Student: The target is the UPF0225 protein FHX52_1342 from Actinomycetes: MTLGGGSRVVPEGELCPCDSTLPYAACCGPLVAGERLASTAEQLMRSRYTAYAVGEALHGWRTWHPATRPERVTPDPATTWTGLTVLRVEGGGEDDETGVVEFVARWREPSAGRGARTGELHEVSRFGRRAGRWLYVDGDVG
The starting nanobody is: DVQLQASGGGSVQAGGSLRLSCVASQNVFIDADVGWYRQVPGSQRERVALIIGFAIVYAGSVEGRFTISRDNAKNSIYLQMNNLKPEDSAVYYCRAKKGGEYWGQGTQVTVSS

Predicted structure:
Amino acid sequence: MTLGGGSRVVPEGELCPCDSTLPYAACCGPLVAGERLASTAEQLMRSRYTAYAVGEALHGWRTWHPATRPERVTPDPATTWTGLTVLRVEGGGEDDETGVVEFVARWREPSAGRGARTGELHEVSRFGRRAGRWLYVDGDVG
Amino acid sequence: DVQLQASGGGSVQAGGSLRLSCVASQNVFIDADVGWYRQVPGSQRERVALIIGFAIVYAGSVEGRFTISRDNAKNSIYLQMNNLKPEDSAVYYCRAKKGGEYWGQGTQVTVSS
């Protein structure tokens, strides 16, 4: 039984789930652990994807803009995230106040019958800075 | 055309449980933002429980009493509602958003003291 908000230990040297081709410890790991802040909207978006992929909902909640943040956030227990492709980045640089990241996140879920279902989440996500921190605001799926 | 059919509402006493269902006429819930909203007369529709992006999110007022789920094989989403309170009385609407936006017609939930 996997509990919402639970996390898994990422093995030593494992590549980051966000498909950056960097090791987890050199990519999203420090951000998910709360040891560093994202310097760009894209870095934040990758870290949020990774947090949900490893079951760390606290990072997702902490990095959600307060104006849109729900009071309770959990990972979707029916979904295993299997890859990420960033398609487009607008703004969101170190000197910007807003940013947009468009991506496709691939998923798999256990089937109640034969075979696992797979699919893709396509989202255009909006980010803003608040007190020097990048935060997820909202997004459009489709 | 896409239709969402919500059902499972009814009258219960406080502390009771209900399970809401929403069935789509086409496969609109897969890879979409989906969820449940509620509305009392004279108020705006408010978010209750959603599956959006990577996350499942809940209104604070439902405090772990409600659980949303999605069954892609049945083109359905559900809302399990436990320990119901009179404040939960409302018309509950299901919604799917993926490019377009689709709403169910609503199902009444009435919780008496």
Where do they meet?

Tutor: The site includes the target's aromatic pocket (Y49, Y52, W81, F103), its E71–T74 strand and the surface around its W107. All structures and outcomes here are computed, not measured, and real binding may differ. Numbering is sequential along each chain, without an antibody scheme. Edited residues are the binder's, and the partners they touch are the target's.

Student: The first trial is I56N, in CDR2. I56 pairs backbones with T74 and rests against D76. Which version should bind more tightly?

Tutor: Neither; they look equivalent in the prediction. N56 keeps both contacts, probably because backbone pairing depends little on this side chain. The start remains the parent sequence, which only an improvement replaces.

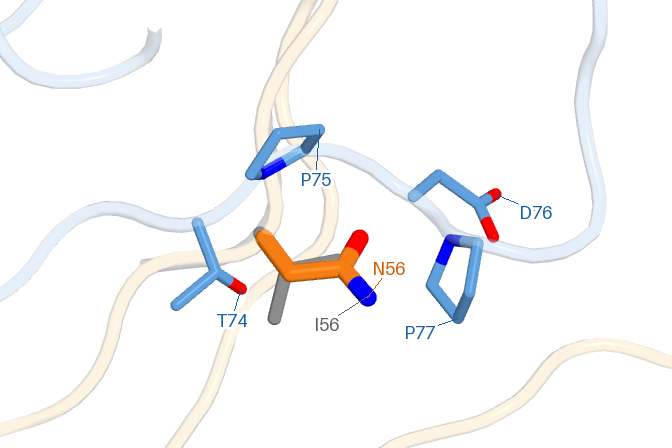
I56N beside target T74 and D76, with the old side chain gray, the new one orange and target residues blue. Dashes in these pictures mark polar contacts in a single prediction; the text follows the consensus of the predictions, so the two can differ.

Student: A55 touches Y52. How does A55H affect binding?

Tutor: Predicted binding decreases sharply. H55 hydrogen-bonds to R48 and Y52 and reaches W64 and V73, but burying a larger, polar ring may cost more than those contacts repay.

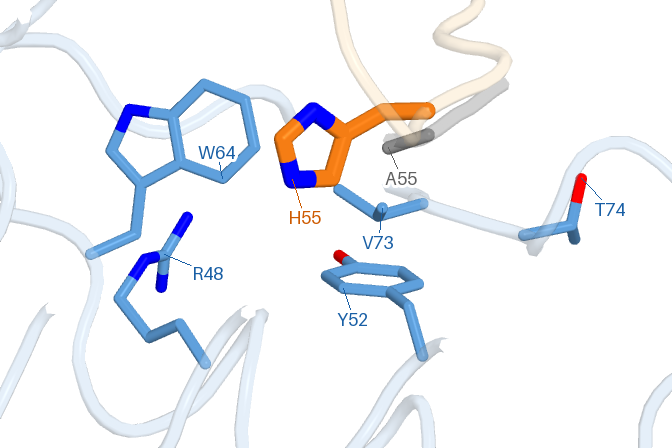
A55H among target R48, Y52, W64 and V73.

Student: I52 touches W64, A55 touches Y52, and F54 sits among Y49, Y52, W81, F103, A105 and L121. Is I52T with F54L and A55F better, worse or a tie?

Tutor: Far worse, as modelled. The binder cannot be placed reliably, so no contacts explain the loss.

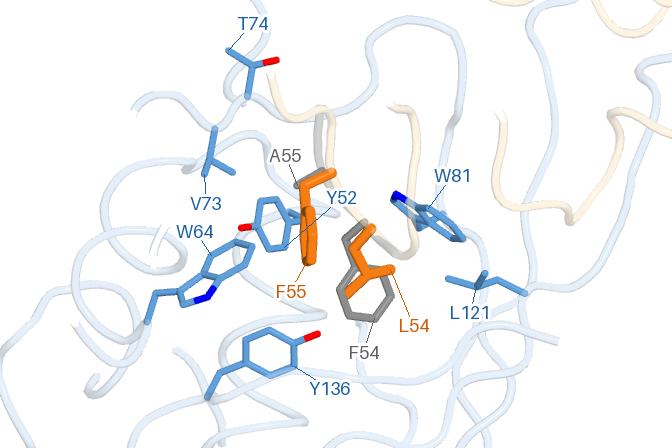
F54L and A55F near target Y52, W64 and W81.

Student: How does F54Y, in that aromatic pocket, rank against the parent sequence?

Tutor: The parent sequence is predicted to bind far more strongly. Y54 trades the A105 contact for R48. Its hydroxyl probably fits poorly in these largely nonpolar surroundings.

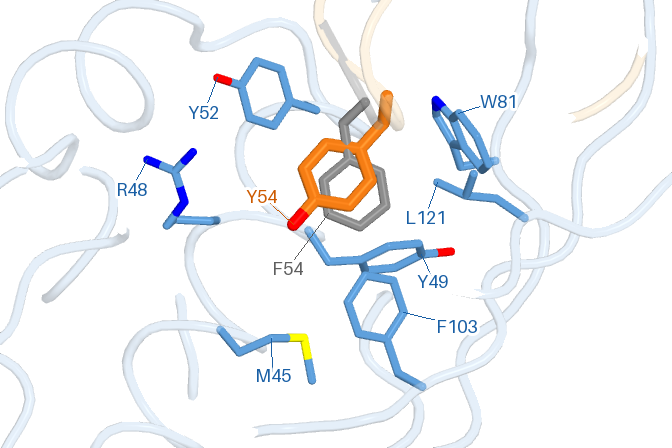
F54Y among target R48, Y49, Y52 and W81.

Student: Now F54Y comes with D31N and K97R. D31 hydrogen-bonds to W107 and the E120 backbone, and K97 forms a salt bridge with D140. Which binds more tightly?

Tutor: The parent sequence, by a wide computed margin. N31 and R97 keep those bonds, and R97 adds one to the G139 backbone. Y54 again loses A105 and is the likely culprit, given its effect alone.

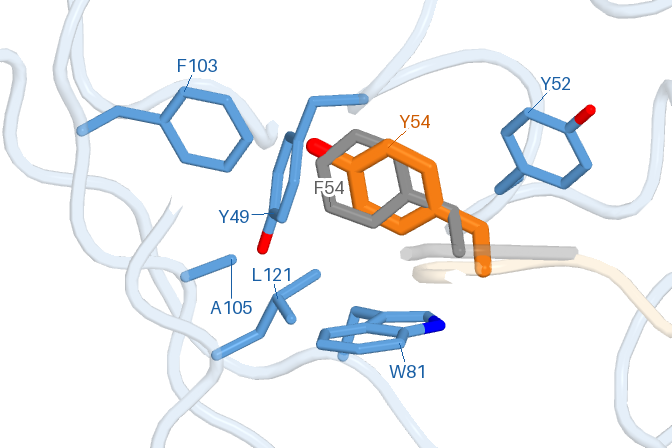
F54Y with target Y49, Y52, F103 and A105.

Student: D33 touches V141, G53 grazes W81, L121 and E123, and Y58 pairs backbones with R72. What do D33Y, G53E and Y58E do together?

Tutor: They decrease predicted binding. Y33 hydrogen-bonds to E123, while E53 and E58 form salt bridges with R48 and R72 respectively. However, E53 lies near the negative E123, and binder R70 loses its bridge to D76. Those costs may outweigh the gains.

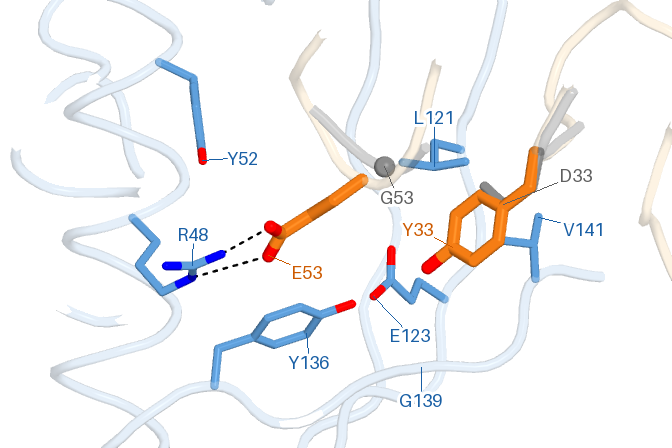
G53E and D33Y near target R48, E123 and V141.

Student: V57 lies against W64 and P70. How would you tag V57D?

Tutor: Far worse in the prediction. D57 keeps only P70, and binder D31 loses its hold on W107. A carboxylate is probably a poor substitute for a nonpolar group against tryptophan.

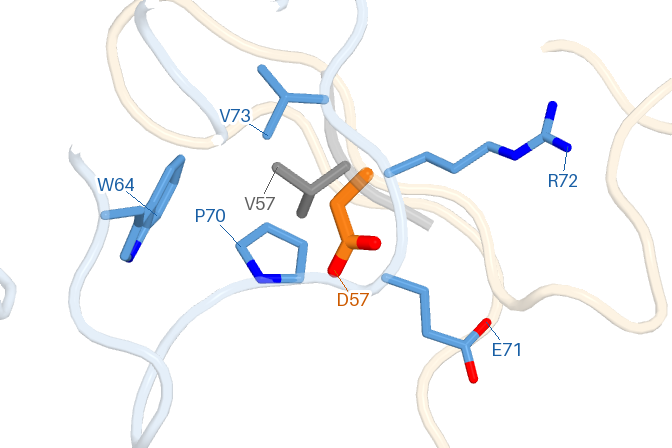
V57D beside target W64 and P70.

Student: How does F54L alone rank, replacing the ring in the aromatic pocket?

Tutor: The variant is predicted to bind more strongly and becomes the parent sequence. L54 keeps Y49, Y52, W81 and L121 but gives up F103 and A105. Despite fewer contacts, the smaller side chain may settle in with less strain.

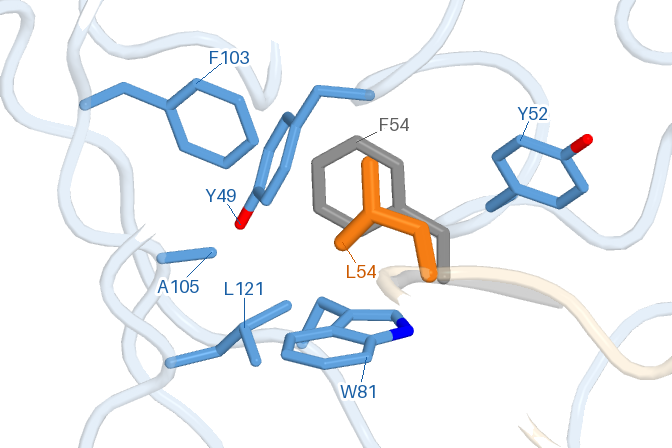
F54L among target Y49, Y52, W81 and L121.

Student: L54Y changes that leucine, and G99A changes a CDR3 glycine that skims V141. Does this pair or the parent sequence bind more tightly?

Tutor: The prediction strongly favors the parent sequence. Y54 adds R48 and F103, while A99 hardly engages the target. This fits the earlier suggestion that the pocket dislikes tyrosine.

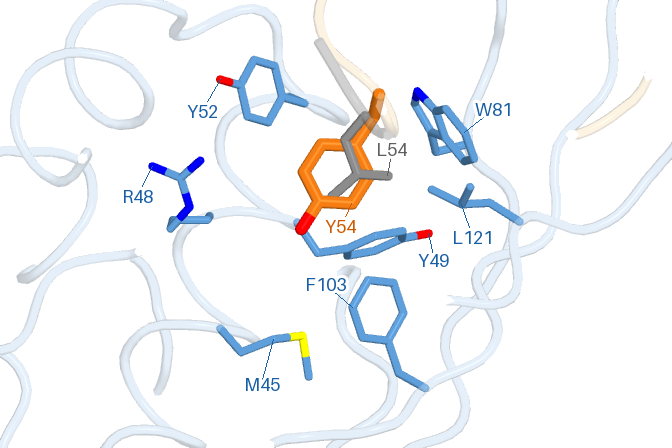
L54Y among target R48, Y52, W81 and F103.

Student: In CDR1, I30 touches W107, while D31 hydrogen-bonds to W107 and touches E120. What is the effect of I30Y with D31N?

Tutor: Predicted binding increases, and both edits carry forward. Y30 lies against W107 and G119 and hydrogen-bonds to the E120 backbone, while N31 bonds to the H122 backbone. Aromatic packing and backbone bonds plausibly anchor the loop, though neither edit can take sole credit.

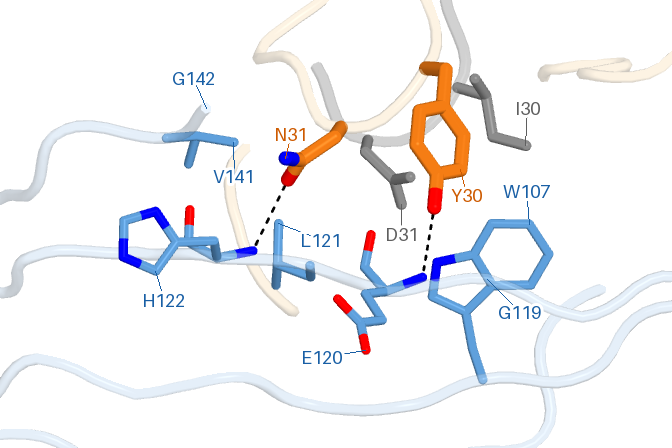
I30Y and D31N near target W107, G119, E120 and H122.

Student: N31 now holds the H122 backbone, and L54 occupies the pocket. Is N31D with L54F better, worse or tied?

Tutor: Much worse, as computed. D31 loses the H122 bond, F54 reaches A105, and binder Y58 loses its pairing with R72. The larger ring may shift CDR2 while CDR1 loosens.

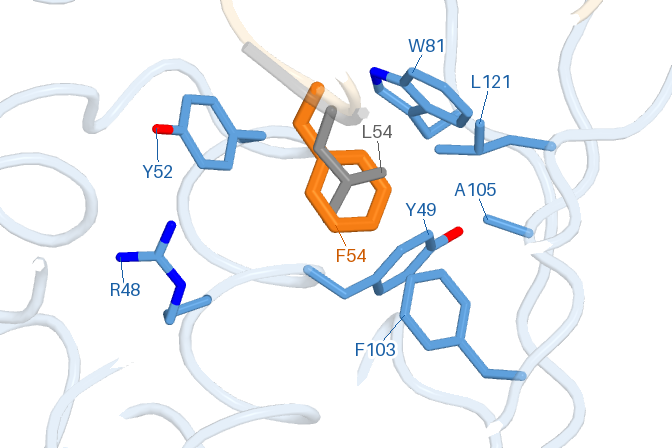
L54F among target Y49, Y52, F103 and A105.

Student: Y30 engages W107, G119 and E120, while G53 only brushes L121, E123 and V141. Where does Y30S with G53P rank?

Tutor: Far below the parent sequence in predicted binding, with no dependable arrangement to inspect. Serine removes the aromatic surface and proline restricts the backbone, so either could be responsible.

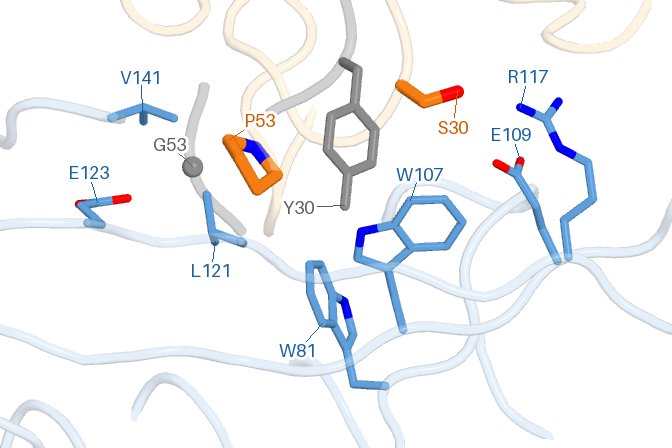
Y30S and G53P near target W107, L121 and E123.

Student: I56 still pairs with T74 and touches D76. Which binds more tightly, I56L or the parent sequence?

Tutor: Neither; their predictions are about level, so the edit is not kept. L56 makes the same contacts, again suggesting that the backbone matters most here.

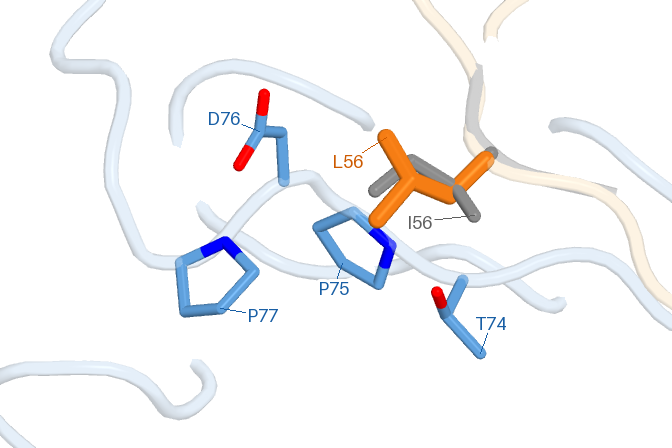
I56L beside target T74 and D76.

Student: N31 bonds to H122, and V57 touches W64 and P70. How do N31V and V57P together affect binding?

Tutor: Expected binding falls steeply. V31 loses the H122 bond, which its side chain cannot make, and P57 loses W64. Proline may also distort the binder's strand, but the effects cannot be separated.

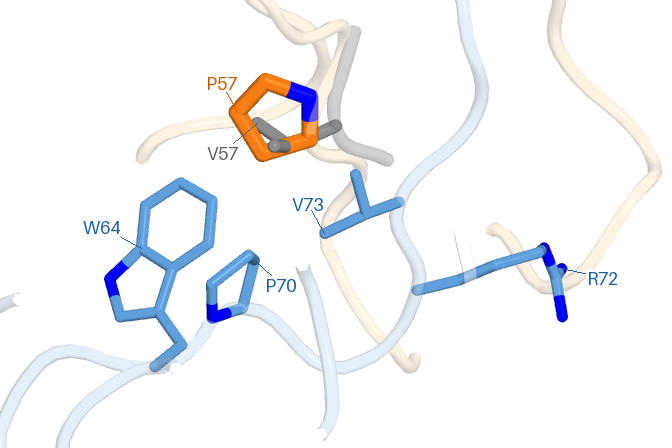
V57P beside target W64 and P70.

Student: D33 touches V141, G53 makes little contact, and L54 sits in the pocket. What tag goes to D33E with G53L and L54F?

Tutor: Far worse, by prediction, and no trustworthy complex emerges. Enlarging two adjacent residues could crowd the pocket, though there are no contacts to confirm that.

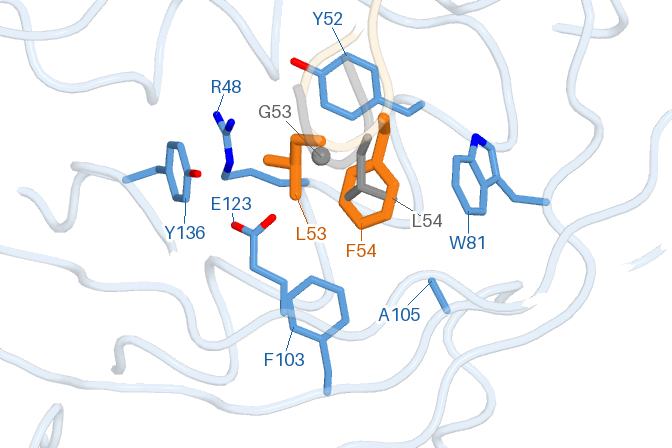
G53L and L54F near target R48, Y52, W81 and F103.

Student: D33 touches V141, I56 meets T74 and D76, and A59 just reaches E71. How does D33E with I56L and A59Y rank?

Tutor: The variant appears stronger in the prediction, and all three edits join the parent sequence. E33 eases away from V141, L56 adds P75, Y59 rests on P70, and binder Y58 gains a backbone bond to E71. A closer fit along the strand may explain it. I56L alone is a tie, so the gain seems to need at least one of the other edits.

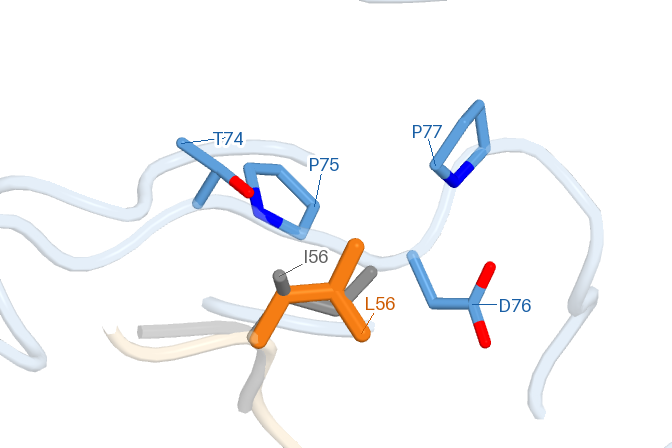
I56L alongside target T74, P75 and D76.

Student: G53 lightly contacts W81, L121, E123 and V141. Does G53F or the parent sequence bind more tightly?

Tutor: The parent sequence is expected to. F53 presses against R48, Y52, F103 and Y136, but binder Y30 loses its bond to E120. Making room for the ring may displace CDR1, or the loop may need glycine's flexibility.

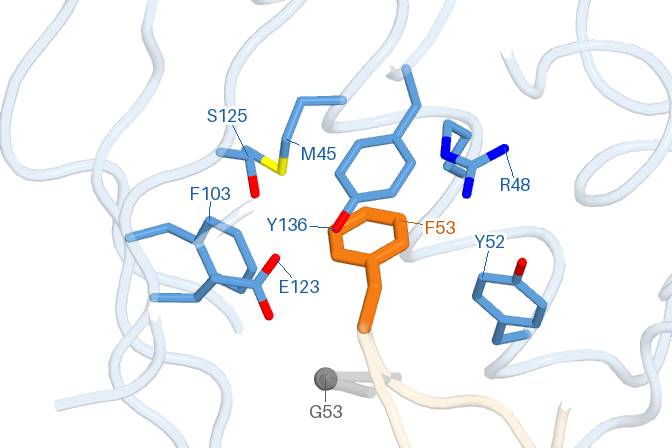
G53F among target R48, Y52, F103 and Y136.

Student: L54 touches Y49, Y52, W81 and L121. How would you classify L54M?

Tutor: Predicted binding is essentially unchanged, so leucine stays. M54 exchanges L121 for F103, suggesting that another nonpolar side chain without a ring fits comparably.

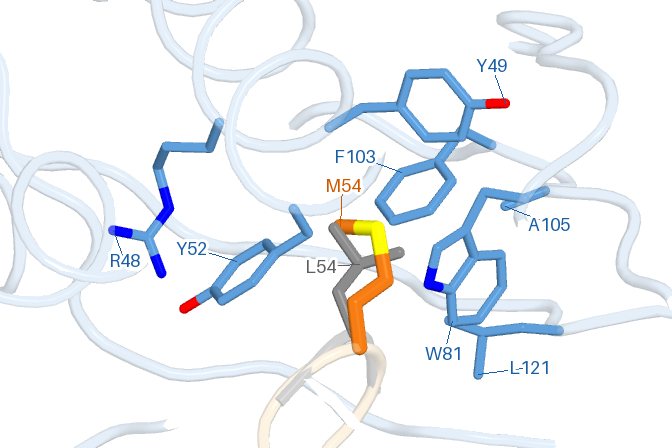
L54M among target Y49, Y52, W81 and F103.

Student: Which design is best overall?

Tutor: The one carrying I30Y, D31N, D33E, F54L, I56L and A59Y. It is predicted to bind far better than the start, with a confidently modelled interface.
Its sequence is: DVQLQASGGGSVQAGGSLRLSCVASQNVFYNAEVGWYRQVPGSQRERVALIIGLALVYYGSVEGRFTISRDNAKNSIYLQMNNLKPEDSAVYYCRAKKGGEYWGQGTQVTVSS

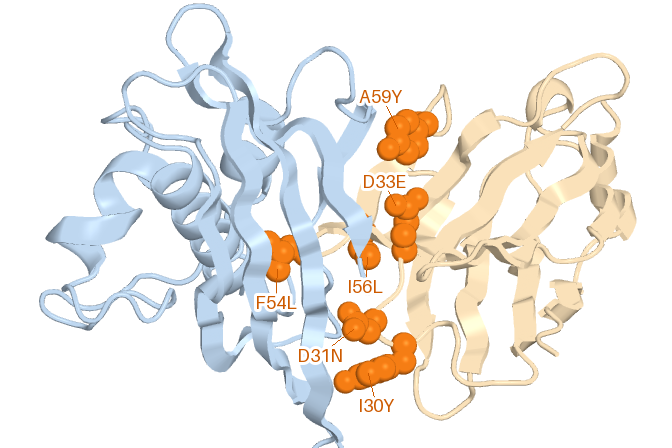
The final complex, with the target pale blue, the binder pale orange and side chains that differ from the start as orange spheres.

Student: What does this target want from a binder?

Tutor: The predictions favor leucine or methionine at binder position 54, in the aromatic pocket, flanked by the small G53 and A55. In CDR1 they favor Y30 and N31 as a pair, placing a ring against target W107 and bonding to the backbones of E120 and H122.

Binder positions 56 and 58 pair backbones with the target's E71–T74 strand, and 56 tolerates several side chains. Nonpolar V57 covers target W64 and P70. Y59 also meets P70, though its benefit is seen only alongside other edits.

The predictions argue against tyrosine at binder position 54, bulk at 53 or 55, and aspartate or possibly proline at 57. Around this pocket, they favor a comfortable fit over extra contacts.